# Tuning a minibinder for a lipocalin-like protein

The target is a lipocalin-like domain-containing protein from Bacteroidota.

Target sequence, possibly a single domain: MKIKIILLTLCTTTFLACVRSPQIEETTVALKGTWQLLSATTLDKGKSTVIDFTKGNKRMIKIINDTHFAFLNHDLDTAKNSNDRFDAGGGRYKLAGNEYTEYLDFYKDKNWEGKTFNFKVSIHKDTLIQTGMEKVEAAGVDRVITEKYVRVKENLH

Starting binder: DDDDLSELTLPNLRRLLRRLAEQYRDEVRSDEVEEIMREAERALRRAEDDGDIEELLDMLRKLYRFQKRFGRAFPIPNEDAIERIFDRAEQ

The two are predicted to dock like this:
């Protein structure tokens, strides 16, 4: 009886050690901060478009705090008339590992406002890559978009 | 020159197309956009020759719809003026 109990205990201990598989908790991406957009690439039915934000005078930043994201997108052209291209929006977000969900609670275009967008994110040094599907049927949008950002330094003088 | 870009006129359509072309020249890589822009330039030349702006207006609609697909990533210059032009063209 003692030998069978020892064998059962050894198997149970070994099995518990194996069953206690590592919860591979992927390190949560350090997404909080201010990010400046470098490029946006879309794929729509095999057609690719690249928008290069390092050219011209345009700037898009995304600010992410504990609970919300916001973006400001402006052509910094010094034109003082109706040529200004300004866009802004934001909302709540969730982050689980590298899975980043945006709830676009605030946006001027009602075809986009109230939509949910799921992305995967990764950070390498100061570079953020955000990739996911955007589907907004009323706007004719059904694509994969990849956005590349650089971190903006916190201590600006 | 104090232009109302929302008037449905050939000079306004030319001005709007030129602003979109300037934005696209250095900032956007897309075979689709390059094709639309080439056709829009041809439509502009035809409209300048015969005064018929309908084809040029159709090209502006194509560019507008293409650019709307970018939404928050790529705002449309003079969006309100373009939308008013489309409304006036429907009347």

All structures and binding outcomes here are computer predictions, not measurements.

## 1. Positions 28 and 78

What happens if the binder changes V to M at position 28 and N to L at position 78? Predicted affinity falls. Binder V28 only grazes target T49, V50 and I51, and binder N78 has no lasting contact. The candidate cannot be placed reliably, so contacts offer no explanation.

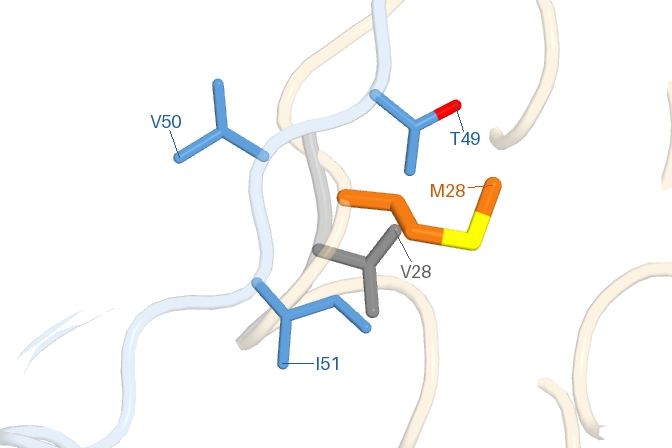
V to M at position 28, overlaid on the earlier pose, with the old side chain gray, the new one orange, and target T49, V50 and I51 blue. Each close-up shows one of several predicted models, with close polar atoms joined by dashes; the text goes by what most predictions agree on, which may be fewer bonds.

## 2. Positions 66 and 70

How about F to R at position 66 and F to Y at position 70? The pair is predicted to be harmful. In the binder's third helix, F66 brushes target T49, while F70 rests against target T42, T49 and I51. Added polarity may suit this patch poorly, though the new pose is uncertain.

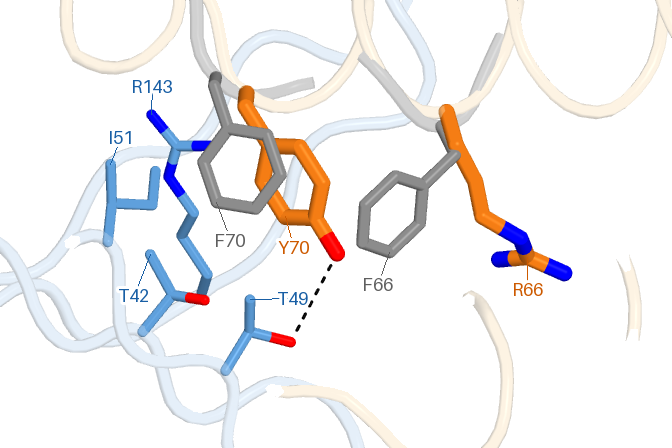
F to Y at position 70 and F to R at position 66, with target T42, T49 and I51.

## 3. Positions 23, 69, 77 and 79

What follows from Q to Y at position 23, R to Q at 69, P to S at 77 and E to Y at 79? Together they are predicted to be harmless, without improving on the start, which remains the current lead. Like R69, binder Q69 touches target V141 and makes a backbone hydrogen bond to R143. Binder E79's salt bridge with target K108 disappears, suggesting it is dispensable.

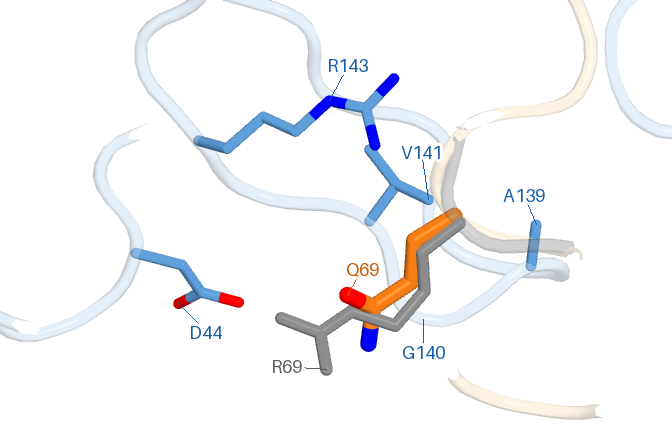
R to Q at position 69, with target D44, V141 and R143.

## 4. Positions 66, 68, 69 and 71

What of F to Q at position 66, K to N at 68, R to W at 69 and G to Y at 71? These replacements are predicted to diminish binding, and no dependable pose emerges. Binder K68 loses the charge that pairs with target D109, and tyrosine may crowd the loop where glycine fits.

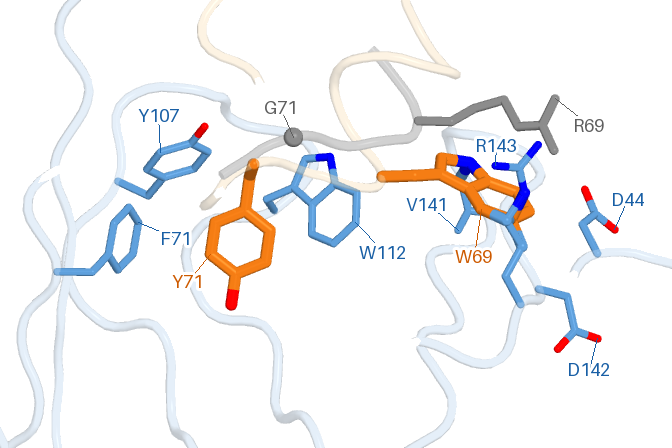
R to W at position 69 and G to Y at position 71, with target Y107, V141 and R143.

## 5. Positions 23 and 28

How do Q to W at position 23 and V to W at position 28 fare? Predicted affinity drops. The original residues only skim the target, near its R85 and its T49 to I51 strand respectively. Tryptophans might be too bulky, but no trustworthy pose supports that guess.

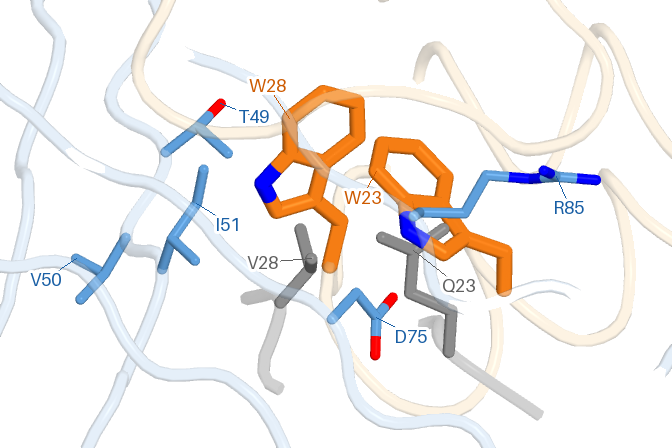
V to W at position 28 and Q to W at position 23, with target T49, I51 and R85.

## 6. Positions 19, 42, 70 and 77

What comes of R to Q at position 19, R to E at 42, F to L at 70 and P to A at 77? Predicted affinity rises sharply, and all four carry forward in the current lead.

Binder L70 gives up target T42, keeps T49 and I51, and adds a backbone hydrogen bond to R143. Binder A77 still leans on target R85, while binder Q19 and E42 make no steady contact. Leucine may fit more easily, and alanine may relax the loop, but neither is tested alone.

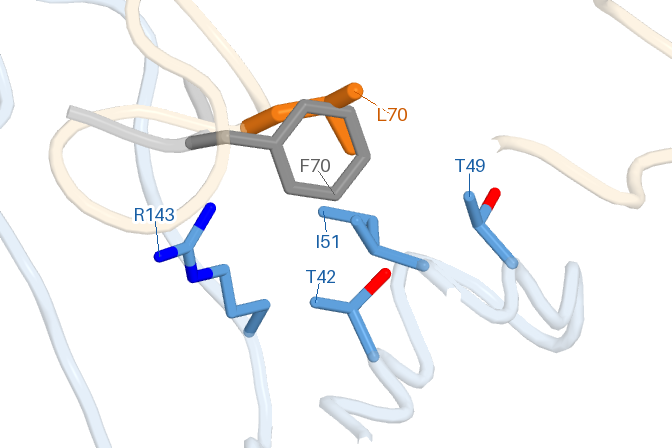
F to L at position 70, with target T42, T49, I51 and R143.

## 7. Positions 10, 27, 54 and 77

How about L to P at position 10, E to D at both 27 and 54, and A to P at 77? The set is predicted to be harmful. The shorter binder D27 keeps the salt bridge with target K58 but loses the one with R85. Binder P10 has no steady target contact, yet proline could disturb the first helix.

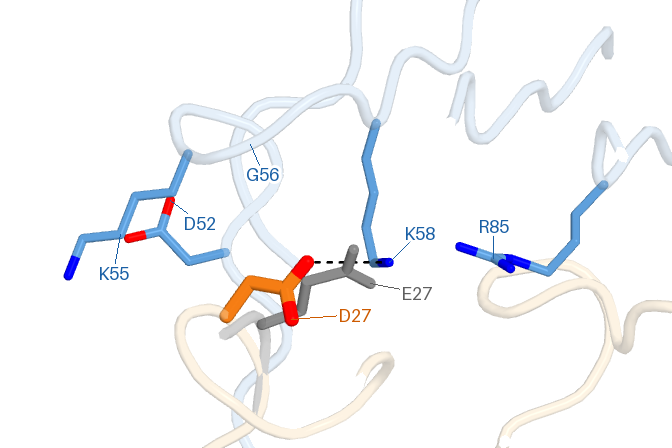
E to D at position 27, with target D52, K58 and R85.

## 8. Positions 23, 27, 49 and 72

What happens with Q to N at position 23, E to D at 27, D to N at 49 and R to P at 72? Predicted affinity falls steeply. Binder P72 still meets target F71 and Y107 but cannot reproduce arginine's salt bridges with target E102 and E134. That lost charge is a plausible cause, although binder D27 also lets go of target R85.

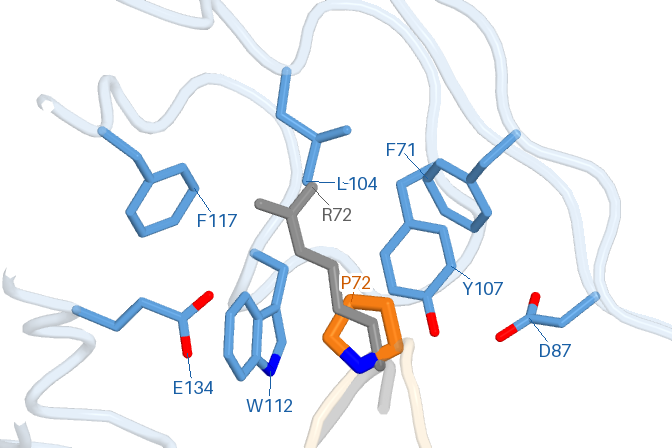
R to P at position 72, with target F71, Y107, W112 and E134.

## 9. Positions 73 and 75

What of A to H at position 73 and P to A at position 75? This pair is predicted to boost binding, and the candidate becomes the current lead.

Where binder A73 hardly reaches the target's strands, H73 settles against target A40, I51, M60 and E147, hydrogen bonding to the last. Its polar ring seems suited to a greasy surface bordered by an acid. Binder A75 may contribute too, trading target N73 and D87 for packing and a backbone hydrogen bond with R85.

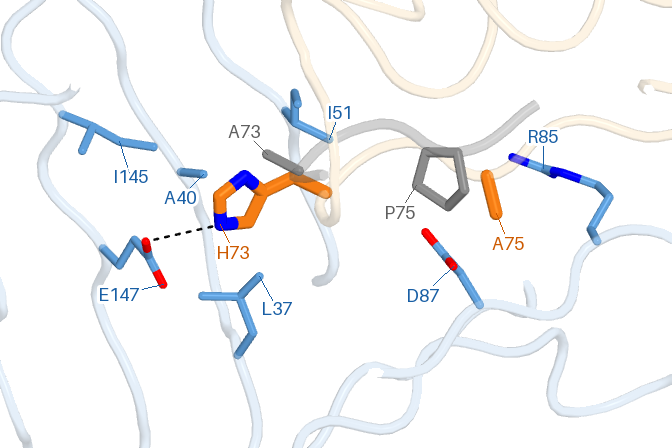
A to H at position 73 and P to A at position 75, with target A40, I51, R85 and E147.

## 10. Positions 27, 29, 30 and 72

Where do E to F at position 27, R to I at 29, S to Q at 30 and R to M at 72 take the design? They are predicted to diminish binding greatly, leaving no credible pose. Binder E27 and R72 lose the charges that pair with target R85 and E102, and binder S30 loses its hydroxyl beside target T49. Any of these could matter.

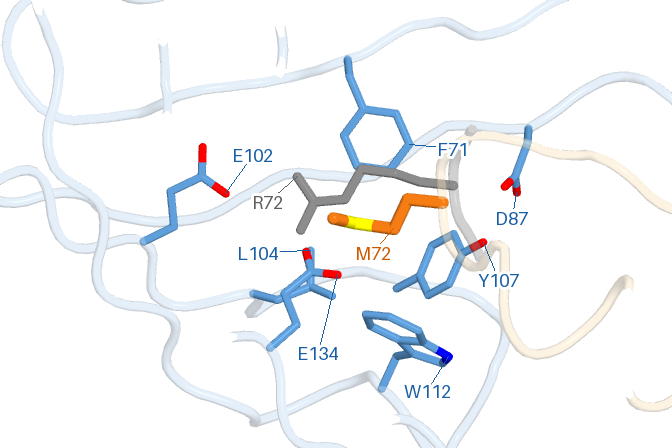
R to M at position 72, with target F71, E102 and E134.

## 11. Positions 15, 23, 74 and 75

What follows from R to G at position 15, Q to N at 23, F to I at 74 and A to G at 75? The combination is predicted to be very harmful. Binder I74 gains packing against target I51 and K58, but binder positions 23 and 75 both lose their hold on target R85. The glycines may also loosen the helix and loop.

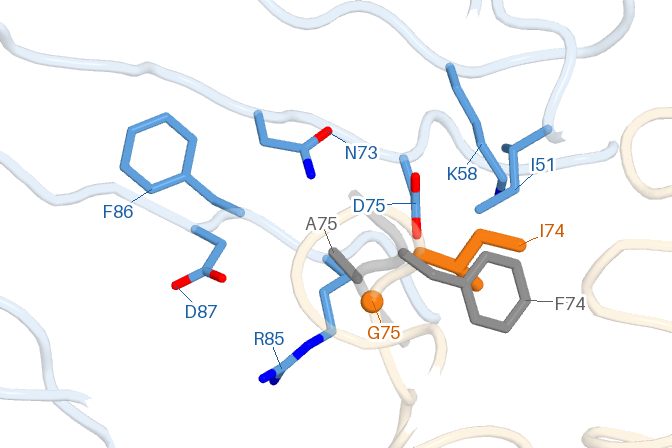
A to G at position 75 and F to I at position 74, with target I51, K58 and R85.

## 12. Positions 19, 30, 73 and 87

How do Q to D at position 19, S to G at 30, H to S at 73 and D to E at 87 fare? Predicted affinity falls. Binder S73 still hydrogen bonds to target E147 but lacks the ring's packing, hinting that the bond alone is insufficient. Binder D19 and G30 also release target N81 and T49 respectively.

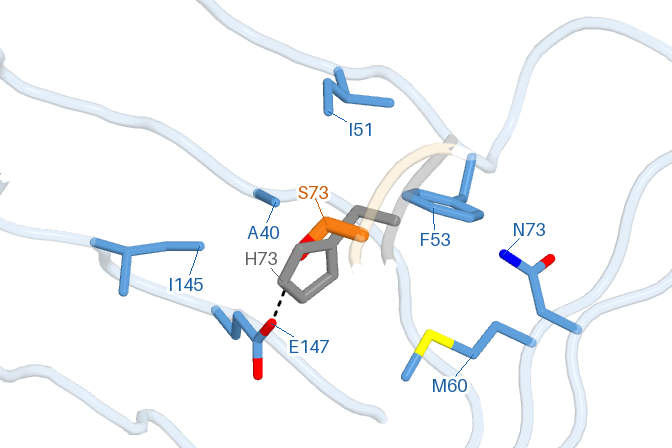
H to S at position 73, with target A40, I51, M60 and E147.

## 13. Positions 13, 19, 73 and 77

What about L to V at position 13, Q to R at 19, H to L at 73 and A to P at 77? These are predicted to diminish binding. Binder L73 still contacts target A40 and I51 but cannot hydrogen bond to E147. The pose also shifts, and binder Q23 and E27 lose target R85, so the cause may be shared.

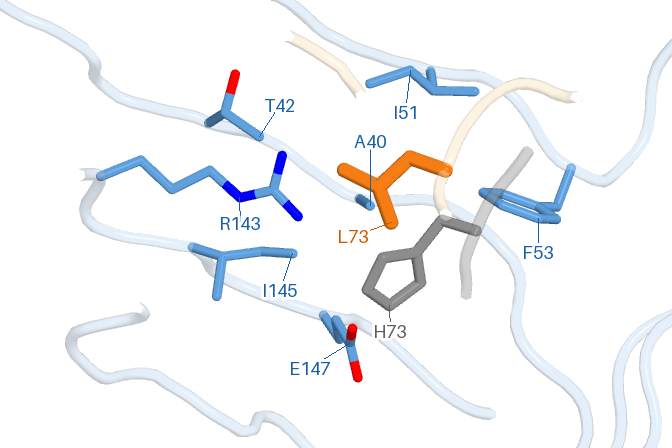
H to L at position 73, with target A40, I51, I145 and E147.

## 14. Positions 36, 66, 72 and 73

What comes of I to L at position 36, F to Y at 66, R to P at 72 and H to R at 73? Predicted affinity declines. Binder R73 forms salt bridges with target E134 and E147 but sits near the target's positive R143, while binder P72 loses target E102. Moving the charge along the loop apparently does not compensate.

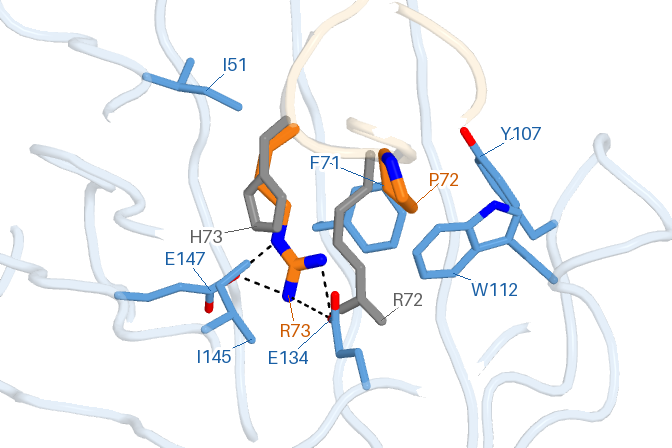
H to R at position 73 and R to P at position 72, with target F71, E134 and E147.

## 15. Positions 73 and 77

What happens with H to Y at position 73 and A to Q at position 77? The pair is predicted to be harmful. Binder Y73 packs broadly and keeps the hydrogen bond to target E147, and binder Q77 meets target R85, so local contacts do not explain it. The larger ring may displace neighbours, since binder K68, R69 and R72 lose target W112, V141 and M60 respectively.

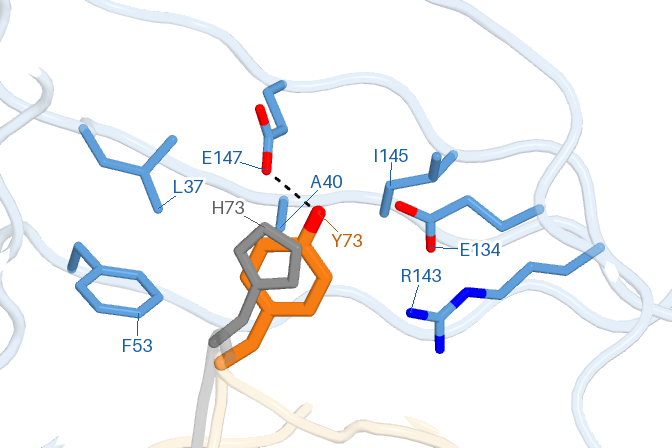
H to Y at position 73, with target L37, A40, F53, I145 and E147.

## 16. Positions 29, 69, 70 and 78

How about R to N at position 29, R to L at 69, L to M at 70 and N to H at 78? Predicted affinity falls. Binder N29 keeps its backbone bond with target V50, and binder M70 still touches target I51. Binder L69 forfeits the salt bridge with target D44, a possible cause, though glutamine is tolerated here in candidate 3.

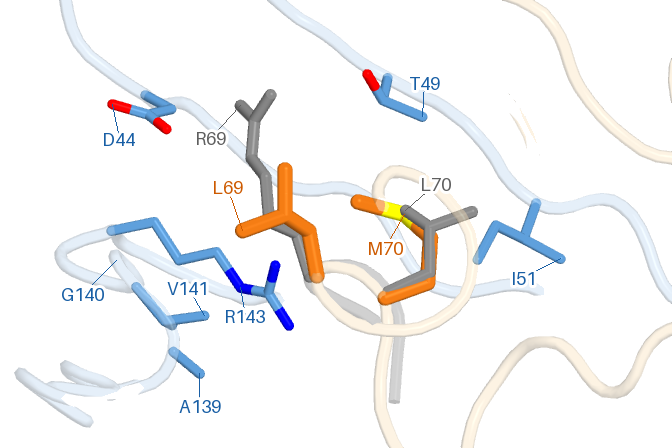
R to L at position 69 and L to M at position 70, with target D44, I51 and R143.

## What the predictions favor

Candidate 9 is best overall, with predicted binding far stronger than the start's. It carries Q19, E42, L70, H73, A75 and A77.

Final binder: DDDDLSELTLPNLRRLLRQLAEQYRDEVRSDEVEEIMREAEEALRRAEDDGDIEELLDMLRKLYRFQKRLGRHFAIANEDAIERIFDRAEQ

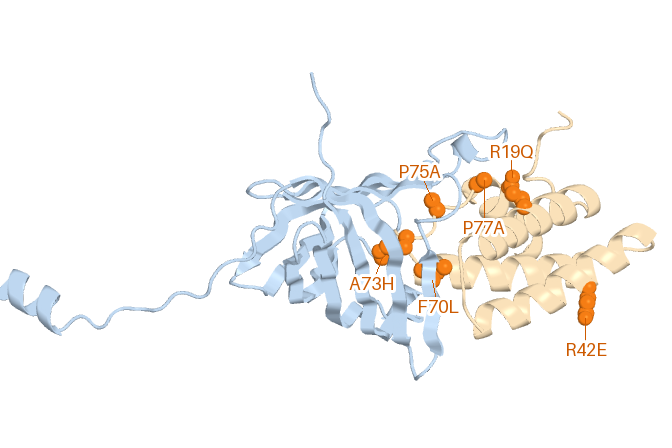
The final complex, with the target pale blue, the binder pale orange, and side chains that differ from the start as orange spheres.

Because replacements always come in groups, individual preferences are inferences. The predictions favor a binder with leucine at 70 against target I51, arginine at 72 to pair with target E102, and histidine at 73 to combine compact packing with a hydrogen bond to target E147. Binder Q23, E27 and A75 hold target R85, and binder R69 pairs with target D44. Along the target's strand, the binder's backbone at 27 and 29 bonds to D52 and V50, and its small polar S30 bonds to T49.

The predictions disfavor removing the charge at binder position 72, shortening the acid at 27, using serine, leucine, arginine or tyrosine at 73, and putting glycine or proline into the first helix. Extra contacts alone do not ensure higher predicted affinity.